A glutamate on a helix of our target, a bacterial DUF5615 family PIN-like protein, sits right where the heavy-chain loops of an antibody Fv converge. Further along the site, the light-chain loops meet an aspartate, a tyrosine and exposed lysines.

Here is the target: MKPLDFPLLADENIHPEVIVYLRESGYDIVSVSERGLSGQSDDAILNIAFQDRRIILTHDSDFGRLAILQDLPFVGIIYLRPGHIQASFTIKTIEVIQKQALSVQEKFILVAERTGNSVKIRLRQR

And here is our starting Fv: VH: EVQLVESGGNLVQPGGSLRLSCEVSGFTLSKYVMSWVRQAPGQGLEWLSIIFTNSVTHYAESVKDRFTISRPDSKNTLYLQMNSLRAEDTGTYFCARPDPELGPAIAVWGQGTTVTVSS VL: DIQMTQSPSSLSASVGDRVTITCQASQDISNRLNWYQQKPGKAPKLLIYGASRLHTGVSSKFSGSGSGTHFTLTISSLQPEDIATYYCQQNYIPYISFGGGTKVEIK

Predicted structure:
Amino acid sequence: MKPLDFPLLADENIHPEVIVYLRESGYDIVSVSERGLSGQSDDAILNIAFQDRRIILTHDSDFGRLAILQDLPFVGIIYLRPGHIQASFTIKTIEVIQKQALSVQEKFILVAERTGNSVKIRLRQR
Amino acid sequence: EVQLVESGGNLVQPGGSLRLSCEVSGFTLSKYVMSWVRQAPGQGLEWLSIIFTNSVTHYAESVKDRFTISRPDSKNTLYLQMNSLRAEDTGTYFCARPDPELGPAIAVWGQGTTVTVSS
Amino acid sequence: DIQMTQSPSSLSASVGDRVTITCQASQDISNRLNWYQQKPGKAPKLLIYGASRLHTGVSSKFSGSGSGTHFTLTISSLQPEDIATYYCQQNYIPYISFGGGTKVEIK
Repeated sequence: MKPLDFPLLADENIHPEVIVYLRESGYDIVSVSERGLSGQSDDAILNIAFQDRRIILTHDSDFGRLAILQDLPFVGIIYLRPGHIQASFTIKTIEVIQKQALSVQEKFILVAERTGNSVKIRLRQR
Repeated sequence: EVQLVESGGNLVQPGGSLRLSCEVSGFTLSKYVMSWVRQAPGQGLEWLSIIFTNSVTHYAESVKDRFTISRPDSKNTLYLQMNSLRAEDTGTYFCARPDPELGPAIAVWGQGTTVTVSS
Repeated sequence: DIQMTQSPSSLSASVGDRVTITCQASQDISNRLNWYQQKPGKAPKLLIYGASRLHTGVSSKFSGSGSGTHFTLTISSLQPEDIATYYCQQNYIPYISFGGGTKVEIK
């Protein structure tokens, strides 16, 4: 499967316009805010995402760290960096992920780092 | 009933400008993704532009910087402003409503309006 | 940009024939492919979305298959009302493009 073909749970630090863009482009995405989960701890969000069979879309490195260091169950994590006040910046990062033709299975961590106009992608598959 | 009605197609000279209109009925325009698609005479379909519900826009490279999609508040009308027109812009222009629940796919189309760019 | 190559560009078949049209993408687009029918002077009509899902109200004689880069549309039994041009269309972000079309005629 491609990373964005999984159902997504967007962390509250993901720009609302990015969520609209993905949803209206046909991706299955809900946000922490839309689910009434604002203010929950990262480990609670990780557990809810796993129970709902959703991968986490986030600007926060803590989800990957929790999943690995505390051996917590997860379906997948997409860590986008950096965050940005303009949604178009993050949308471009996501578009590069799609173009890379990546294939993943459950229990993956994908890091997409944008510097200028280039995006570096690192994939960790467990 | 959901309808899309295009108008404003005309004969124009190269380098000219034209504004196409798409009047919608049966739905609230601002709550839907909208798109423009054209078809040159005897040719295939070409996607041109899309506007999302948050007014984020995208354009095909062939029309980027020359065409502008818009839908002003309080109107049930989608526009396509076409500048610096060329002969290859000749064709029928369709207003289209993509449906994200269909992947997205375009289930609702207008009947089209014809643009001719000729000296 | 993602290039969509349809083949054949045209075909002639007899009434009752099984017709298959192919569409090739220049890169993996998953299942993000739609099929449209267009009759002369009319707007396109959606047949298939998500590579294989039949749109509401479309005859089950139409079927779609494929994923990745190779896709097919099948008409199980060609009839005179199926004379049209058929288009595939990818909706893989950020690029949207149509195939060149396949004109279907009756012998």

That glutamate is target Glu24, with residues numbered sequentially along each chain rather than by an antibody scheme. Every structure and every change in binding we discuss is a computational prediction, with no laboratory measurement behind it. Each variant is made from, and compared with, the best design so far, which we call the template.

## Light-chain R32S/I93A

We begin with light-chain R32S/I93A, and the predicted effect is strongly negative. In the template, Arg32 of CDR-L1 lies against target Tyr27 and hydrogen-bonds to the backbone of target Ser25, while Ile93 of CDR-L3 rests on target Tyr21 and Ser25. With both shortened, the Fv cannot be placed reliably. Lost packing is a plausible cause, but we cannot apportion the blame.

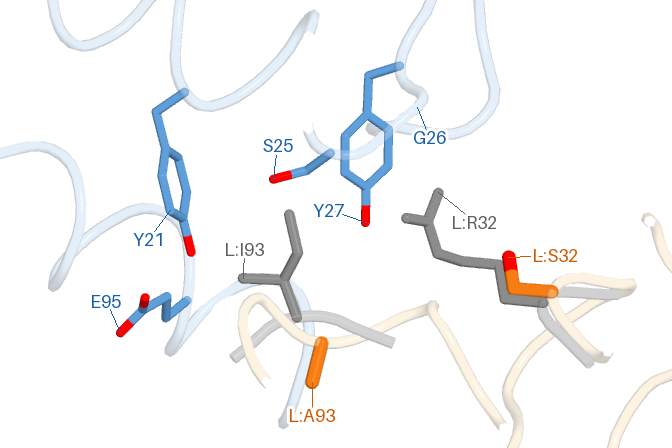
Light-chain R32S/I93A is overlaid on the template's pose, with old side chains gray, new ones orange, and target residues, including Tyr21, Ser25 and Tyr27, blue. Here and below, any dashes link polar atoms that lie close in one sampled model; the description keeps to bonds found in a majority of the models.

## Heavy-chain T53A

Heavy-chain T53A, in CDR-H2, has a large negative predicted effect. Thr53 sits against target Glu24 and hydrogen-bonds to it through side chain and backbone. Alanine has no hydroxyl to offer a carboxylate, and no convincing binding mode emerges, which suggests that this threonine helps anchor the Fv.

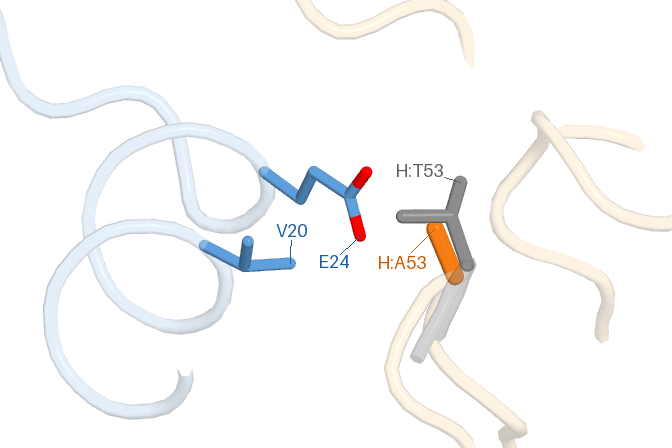
Heavy-chain T53A is overlaid on the template's pose beside target Val20 and Glu24.

## Heavy-chain P100Q, light-chain R32Q

Pair heavy-chain P100Q with light-chain R32Q, and the prediction is sharply negative. Pro100 of CDR-H3 ordinarily leans on target Glu24, and Arg32 on target Tyr27. Glutamine has neither proline's rigidity nor arginine's charge. Either loss could matter, and the modelled complex is too uncertain to show us new contacts.

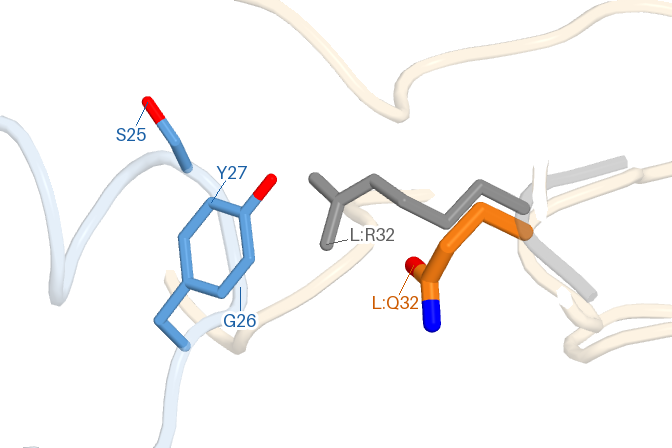
Light-chain R32Q is overlaid on the template's pose near target Ser25, Gly26 and Tyr27.

## Heavy-chain V56L, light-chain Y92D

For heavy-chain V56L with light-chain Y92D, the predicted effect is positive. Val56 in CDR-H2 makes no consistent contact, whereas the longer leucine reaches a hydrophobic patch at target Tyr21 and Ile91. In CDR-L3, Tyr92 lies against target Lys2 and Gln98, hydrogen-bonding to the latter's backbone. Aspartate trades that for a salt bridge to Lys2, although it approaches the like charge of target Asp5. Either mutation could supply the gain, and both enter the template.

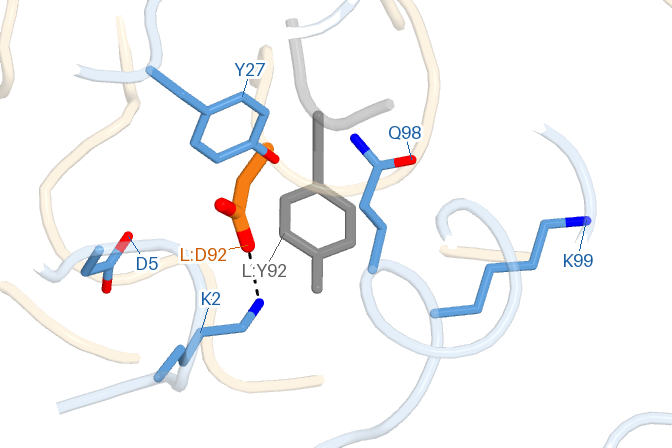
Light-chain Y92D appears with target Lys2, Asp5, Tyr27, Gln98 and Lys99.

## Heavy-chain F52Y

Heavy-chain F52Y comes out positive in the prediction. Both rings lie against target Tyr21 and Glu24, so the local contacts do not explain why a hydroxyl helps in CDR-H2. Elsewhere, light-chain Asp92 gains hydrogen bonds to target Tyr27 and Gln98, and light-chain Ile93 settles against target Tyr21, perhaps reflecting a small shift in seating. We carry Tyr52 forward.

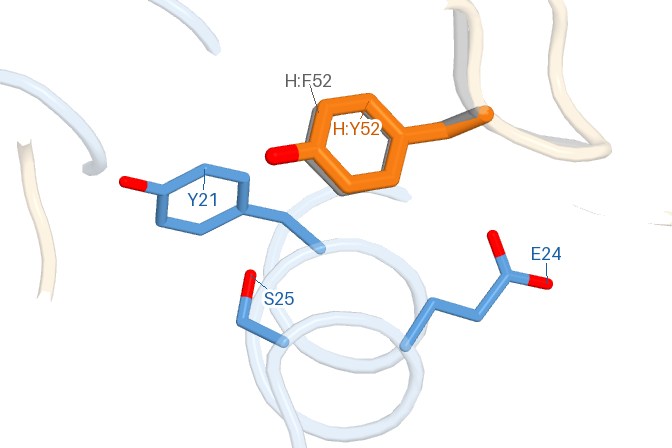
Heavy-chain F52Y is drawn beside target Tyr21, Glu24 and Ser25.

## Light-chain N91Y

With light-chain N91Y, in CDR-L3, the predicted effect is essentially neutral. Asparagine and tyrosine alike only graze target Ser25, so the larger side chain seems to find nothing useful. Meanwhile, light-chain Arg32 exchanges its hydrogen bond to the Ser25 backbone for a salt bridge with target Asp5. The template keeps Asn91.

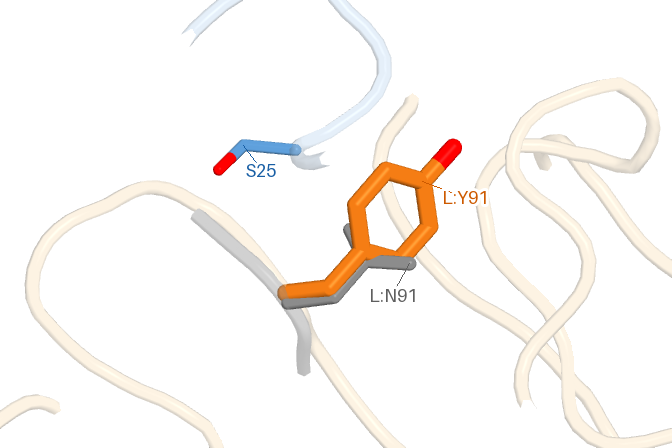
Light-chain N91Y is shown next to target Ser25.

## Heavy-chain Y52Q, light-chain S30G

Combining heavy-chain Y52Q and light-chain S30G gives a strongly negative predicted effect. Gln52 still touches target Tyr21 and even hydrogen-bonds to target Glu24, but heavy-chain Leu56 slips off Tyr21. In CDR-L1, glycine removes Ser30's hydrogen bond to target Asp5, and nearby Asp28 loses its packing against target Lys2. The new bond apparently cannot offset the missing ring, the missing serine, or both.

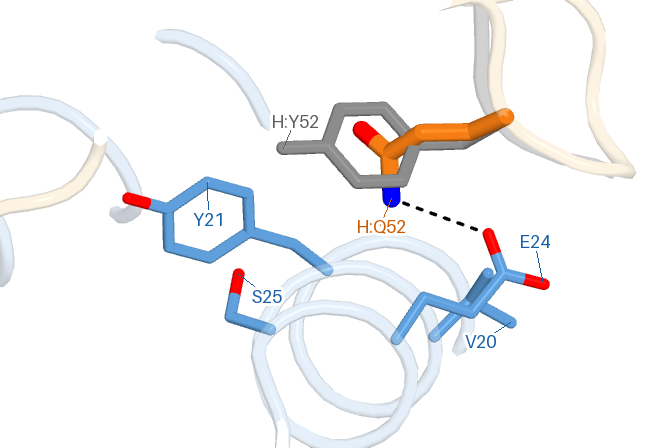
Heavy-chain Y52Q appears among target Val20, Tyr21, Glu24 and Ser25.

## Light-chain D28G

Now take light-chain D28G: its predicted effect is negative, and by a wide margin. Asp28 in CDR-L1 lies along target Lys2 and hydrogen-bonds to it through its own backbone. Glycine holds no lasting contact, and the Fv docks differently. A side chain here may both support the lysine and restrain the loop.

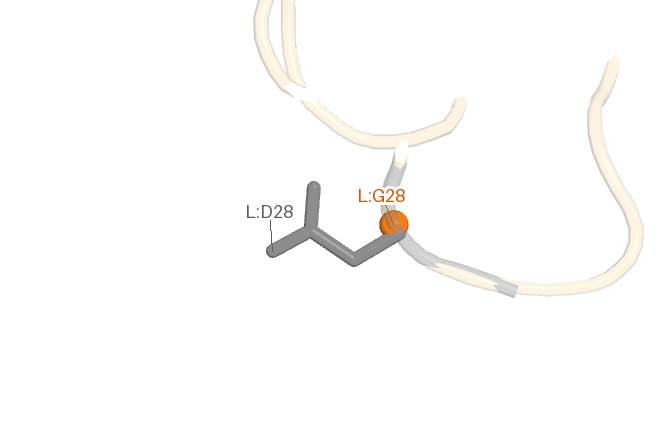
Light-chain D28G is shown with the template overlaid on the variant's pose, with no target residue near enough to draw.

## Light-chain P94L

Light-chain P94L has a heavily negative predicted effect. Leucine meets target Glu95 and Lys99 just as proline does, so the contacts leave this unexplained. One possibility is that proline's ring holds CDR-L3 in a shape that suits the site.

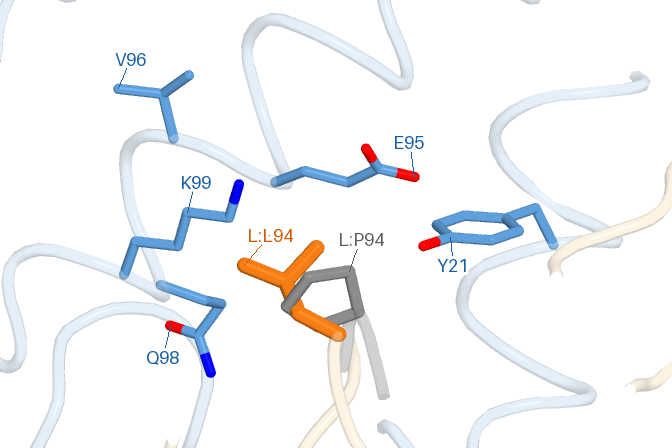
Light-chain P94L is drawn with target residues including Glu95, Gln98 and Lys99.

## Heavy-chain P100L

The prediction for heavy-chain P100L is negative. Leucine keeps proline's contact with target Glu24 and also reaches target Arg23, but heavy-chain Pro104 comes away from target Ser25. Proline may be shaping CDR-H3, a reading that also fits the earlier variant carrying glutamine here.

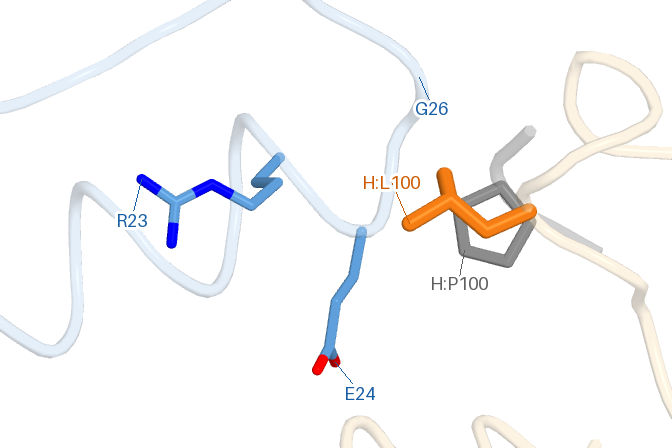
Heavy-chain P100L sits beside target Arg23, Glu24 and Gly26.

## Heavy-chain N54I

Back in CDR-H2, heavy-chain N54I has a positive predicted effect. Asparagine touches target Val20, while isoleucine covers both Val20 and target Glu17, probably a better match for the nonpolar carbons of that helix face.

The wider interface adjusts too. Heavy-chain Leu56 renews its contact with target Ile91, light-chain Gln27 hydrogen-bonds to the backbone of target Lys99, and light-chain Arg32 switches from target Ser25 to a salt bridge with target Asp5. In exchange, heavy-chain Tyr52 leaves target Glu24, and light-chain Asp92 loses a hydrogen bond to target Tyr27. Ile54 joins the template.

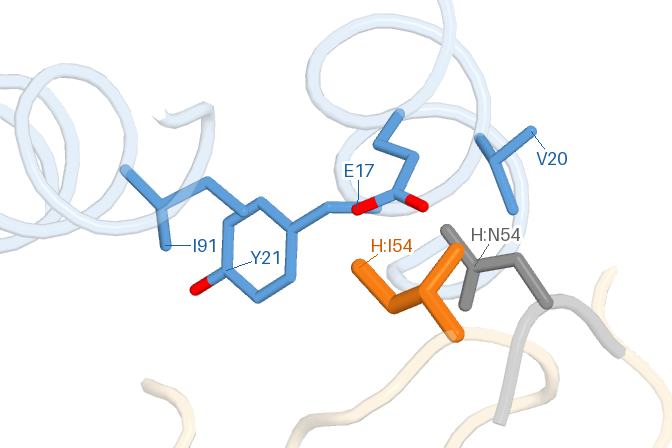
Heavy-chain N54I appears with target Glu17, Val20, Tyr21 and Ile91.

## Heavy-chain Y52P/G103I

For heavy-chain Y52P/G103I, we see a large negative predicted effect. Pro52 gives up tyrosine's contact with target Tyr21 and merely brushes target Glu24. In CDR-H3, Gly103 skims target Ser25 and Gly26, and isoleucine finds no stable partner. Heavy-chain Leu56 also loses its hydrophobic patch, and heavy-chain His58 its hydrogen bond to target Glu95. This suggests a disturbed CDR-H2, though the variant isolates neither mutation.

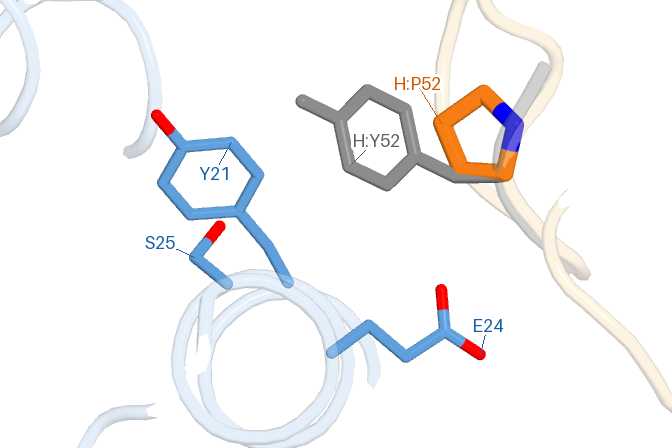
Heavy-chain Y52P is shown near target Tyr21, Glu24 and Ser25.

## Light-chain R32L

On its own, light-chain R32L is strongly negative in the prediction. Arginine pairs with target Asp5 and lies against target Tyr27, and leucine does neither. Light-chain Gln27 and Asp28 also lose hydrogen bonds, although light-chain Tyr95 gains one to target Lys99. Arginine's reach and charge seem to matter, consistent with the serine and glutamine variants.

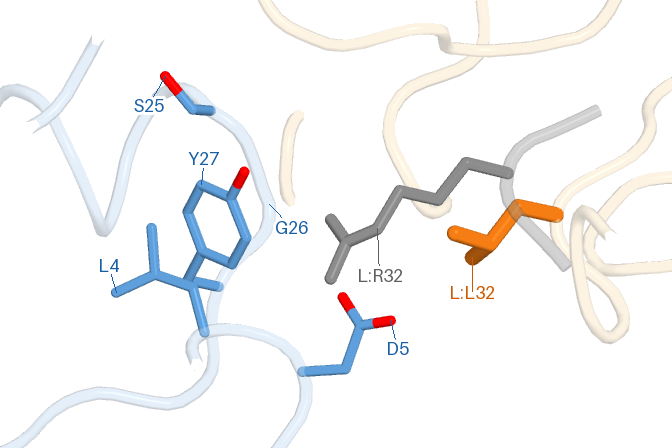
Light-chain R32L is drawn with target residues including Asp5, Ser25 and Tyr27.

## Light-chain D28E

Light-chain D28E leaves predicted binding about unchanged. Glutamate preserves the packing and backbone hydrogen bond with target Lys2, which may be why it is tolerated where glycine is not. Light-chain Arg32 returns from target Asp5 to the backbone of target Ser25, and light-chain Asp92 nears Asp5's like charge. The template retains Asp28.

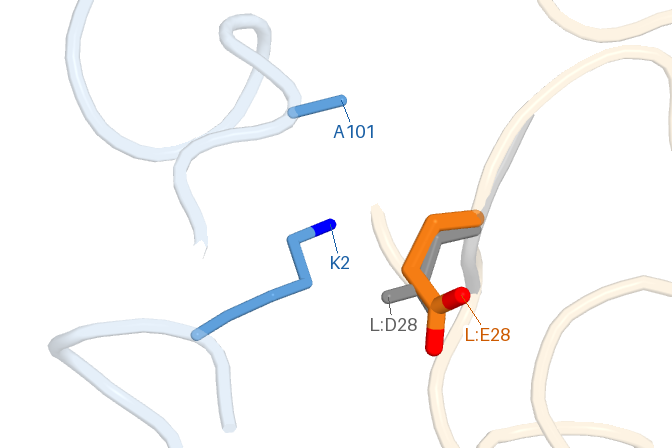
Light-chain D28E appears beside target Lys2 and Ala101.

## What the target wants

Our best design carries heavy-chain F52Y/N54I/V56L and light-chain Y92D. Against the start, the predicted effect is strongly positive, and the interface is modelled with confidence.

Here is its sequence: VH: EVQLVESGGNLVQPGGSLRLSCEVSGFTLSKYVMSWVRQAPGQGLEWLSIIYTISLTHYAESVKDRFTISRPDSKNTLYLQMNSLRAEDTGTYFCARPDPELGPAIAVWGQGTTVTVSS VL: DIQMTQSPSSLSASVGDRVTITCQASQDISNRLNWYQQKPGKAPKLLIYGASRLHTGVSSKFSGSGSGTHFTLTISSLQPEDIATYYCQQNDIPYISFGGGTKVEIK

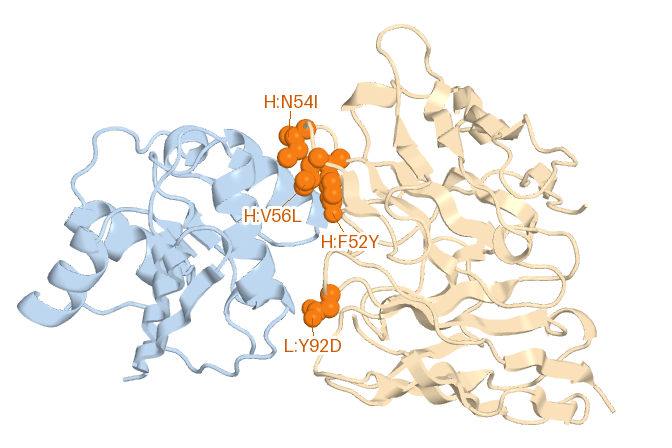
The whole complex shows the target in pale blue and the Fv in pale orange, with side chains that differ from the start as orange spheres.

On the heavy-chain side, the predictions favor a hydrogen-bonding Thr53 at target Glu24, flanked by Val33 and Pro100. Beside that polar anchor, they favor an aromatic ring at position 52, preferably tyrosine, against target Tyr21, and hydrophobic side chains at 54 and 56 covering target Val20, Tyr21 and Ile91.

On the light-chain side, they favor complementary charges: Arg32 for target Asp5 and Tyr27, and acidic residues at 28 and 92 near target Lys2. Remember that light-chain Asp92 and heavy-chain Leu56 are supported only as a pair.

The changes to avoid, by these predictions, are stripping heavy-chain Thr53 of its hydroxyl, replacing light-chain Arg32, putting glycine at light-chain 28, and probably removing the aromatic ring at heavy-chain 52. Keep heavy-chain Pro100 and light-chain Pro94 as well, since leucine preserves their contacts and still lowers predicted binding.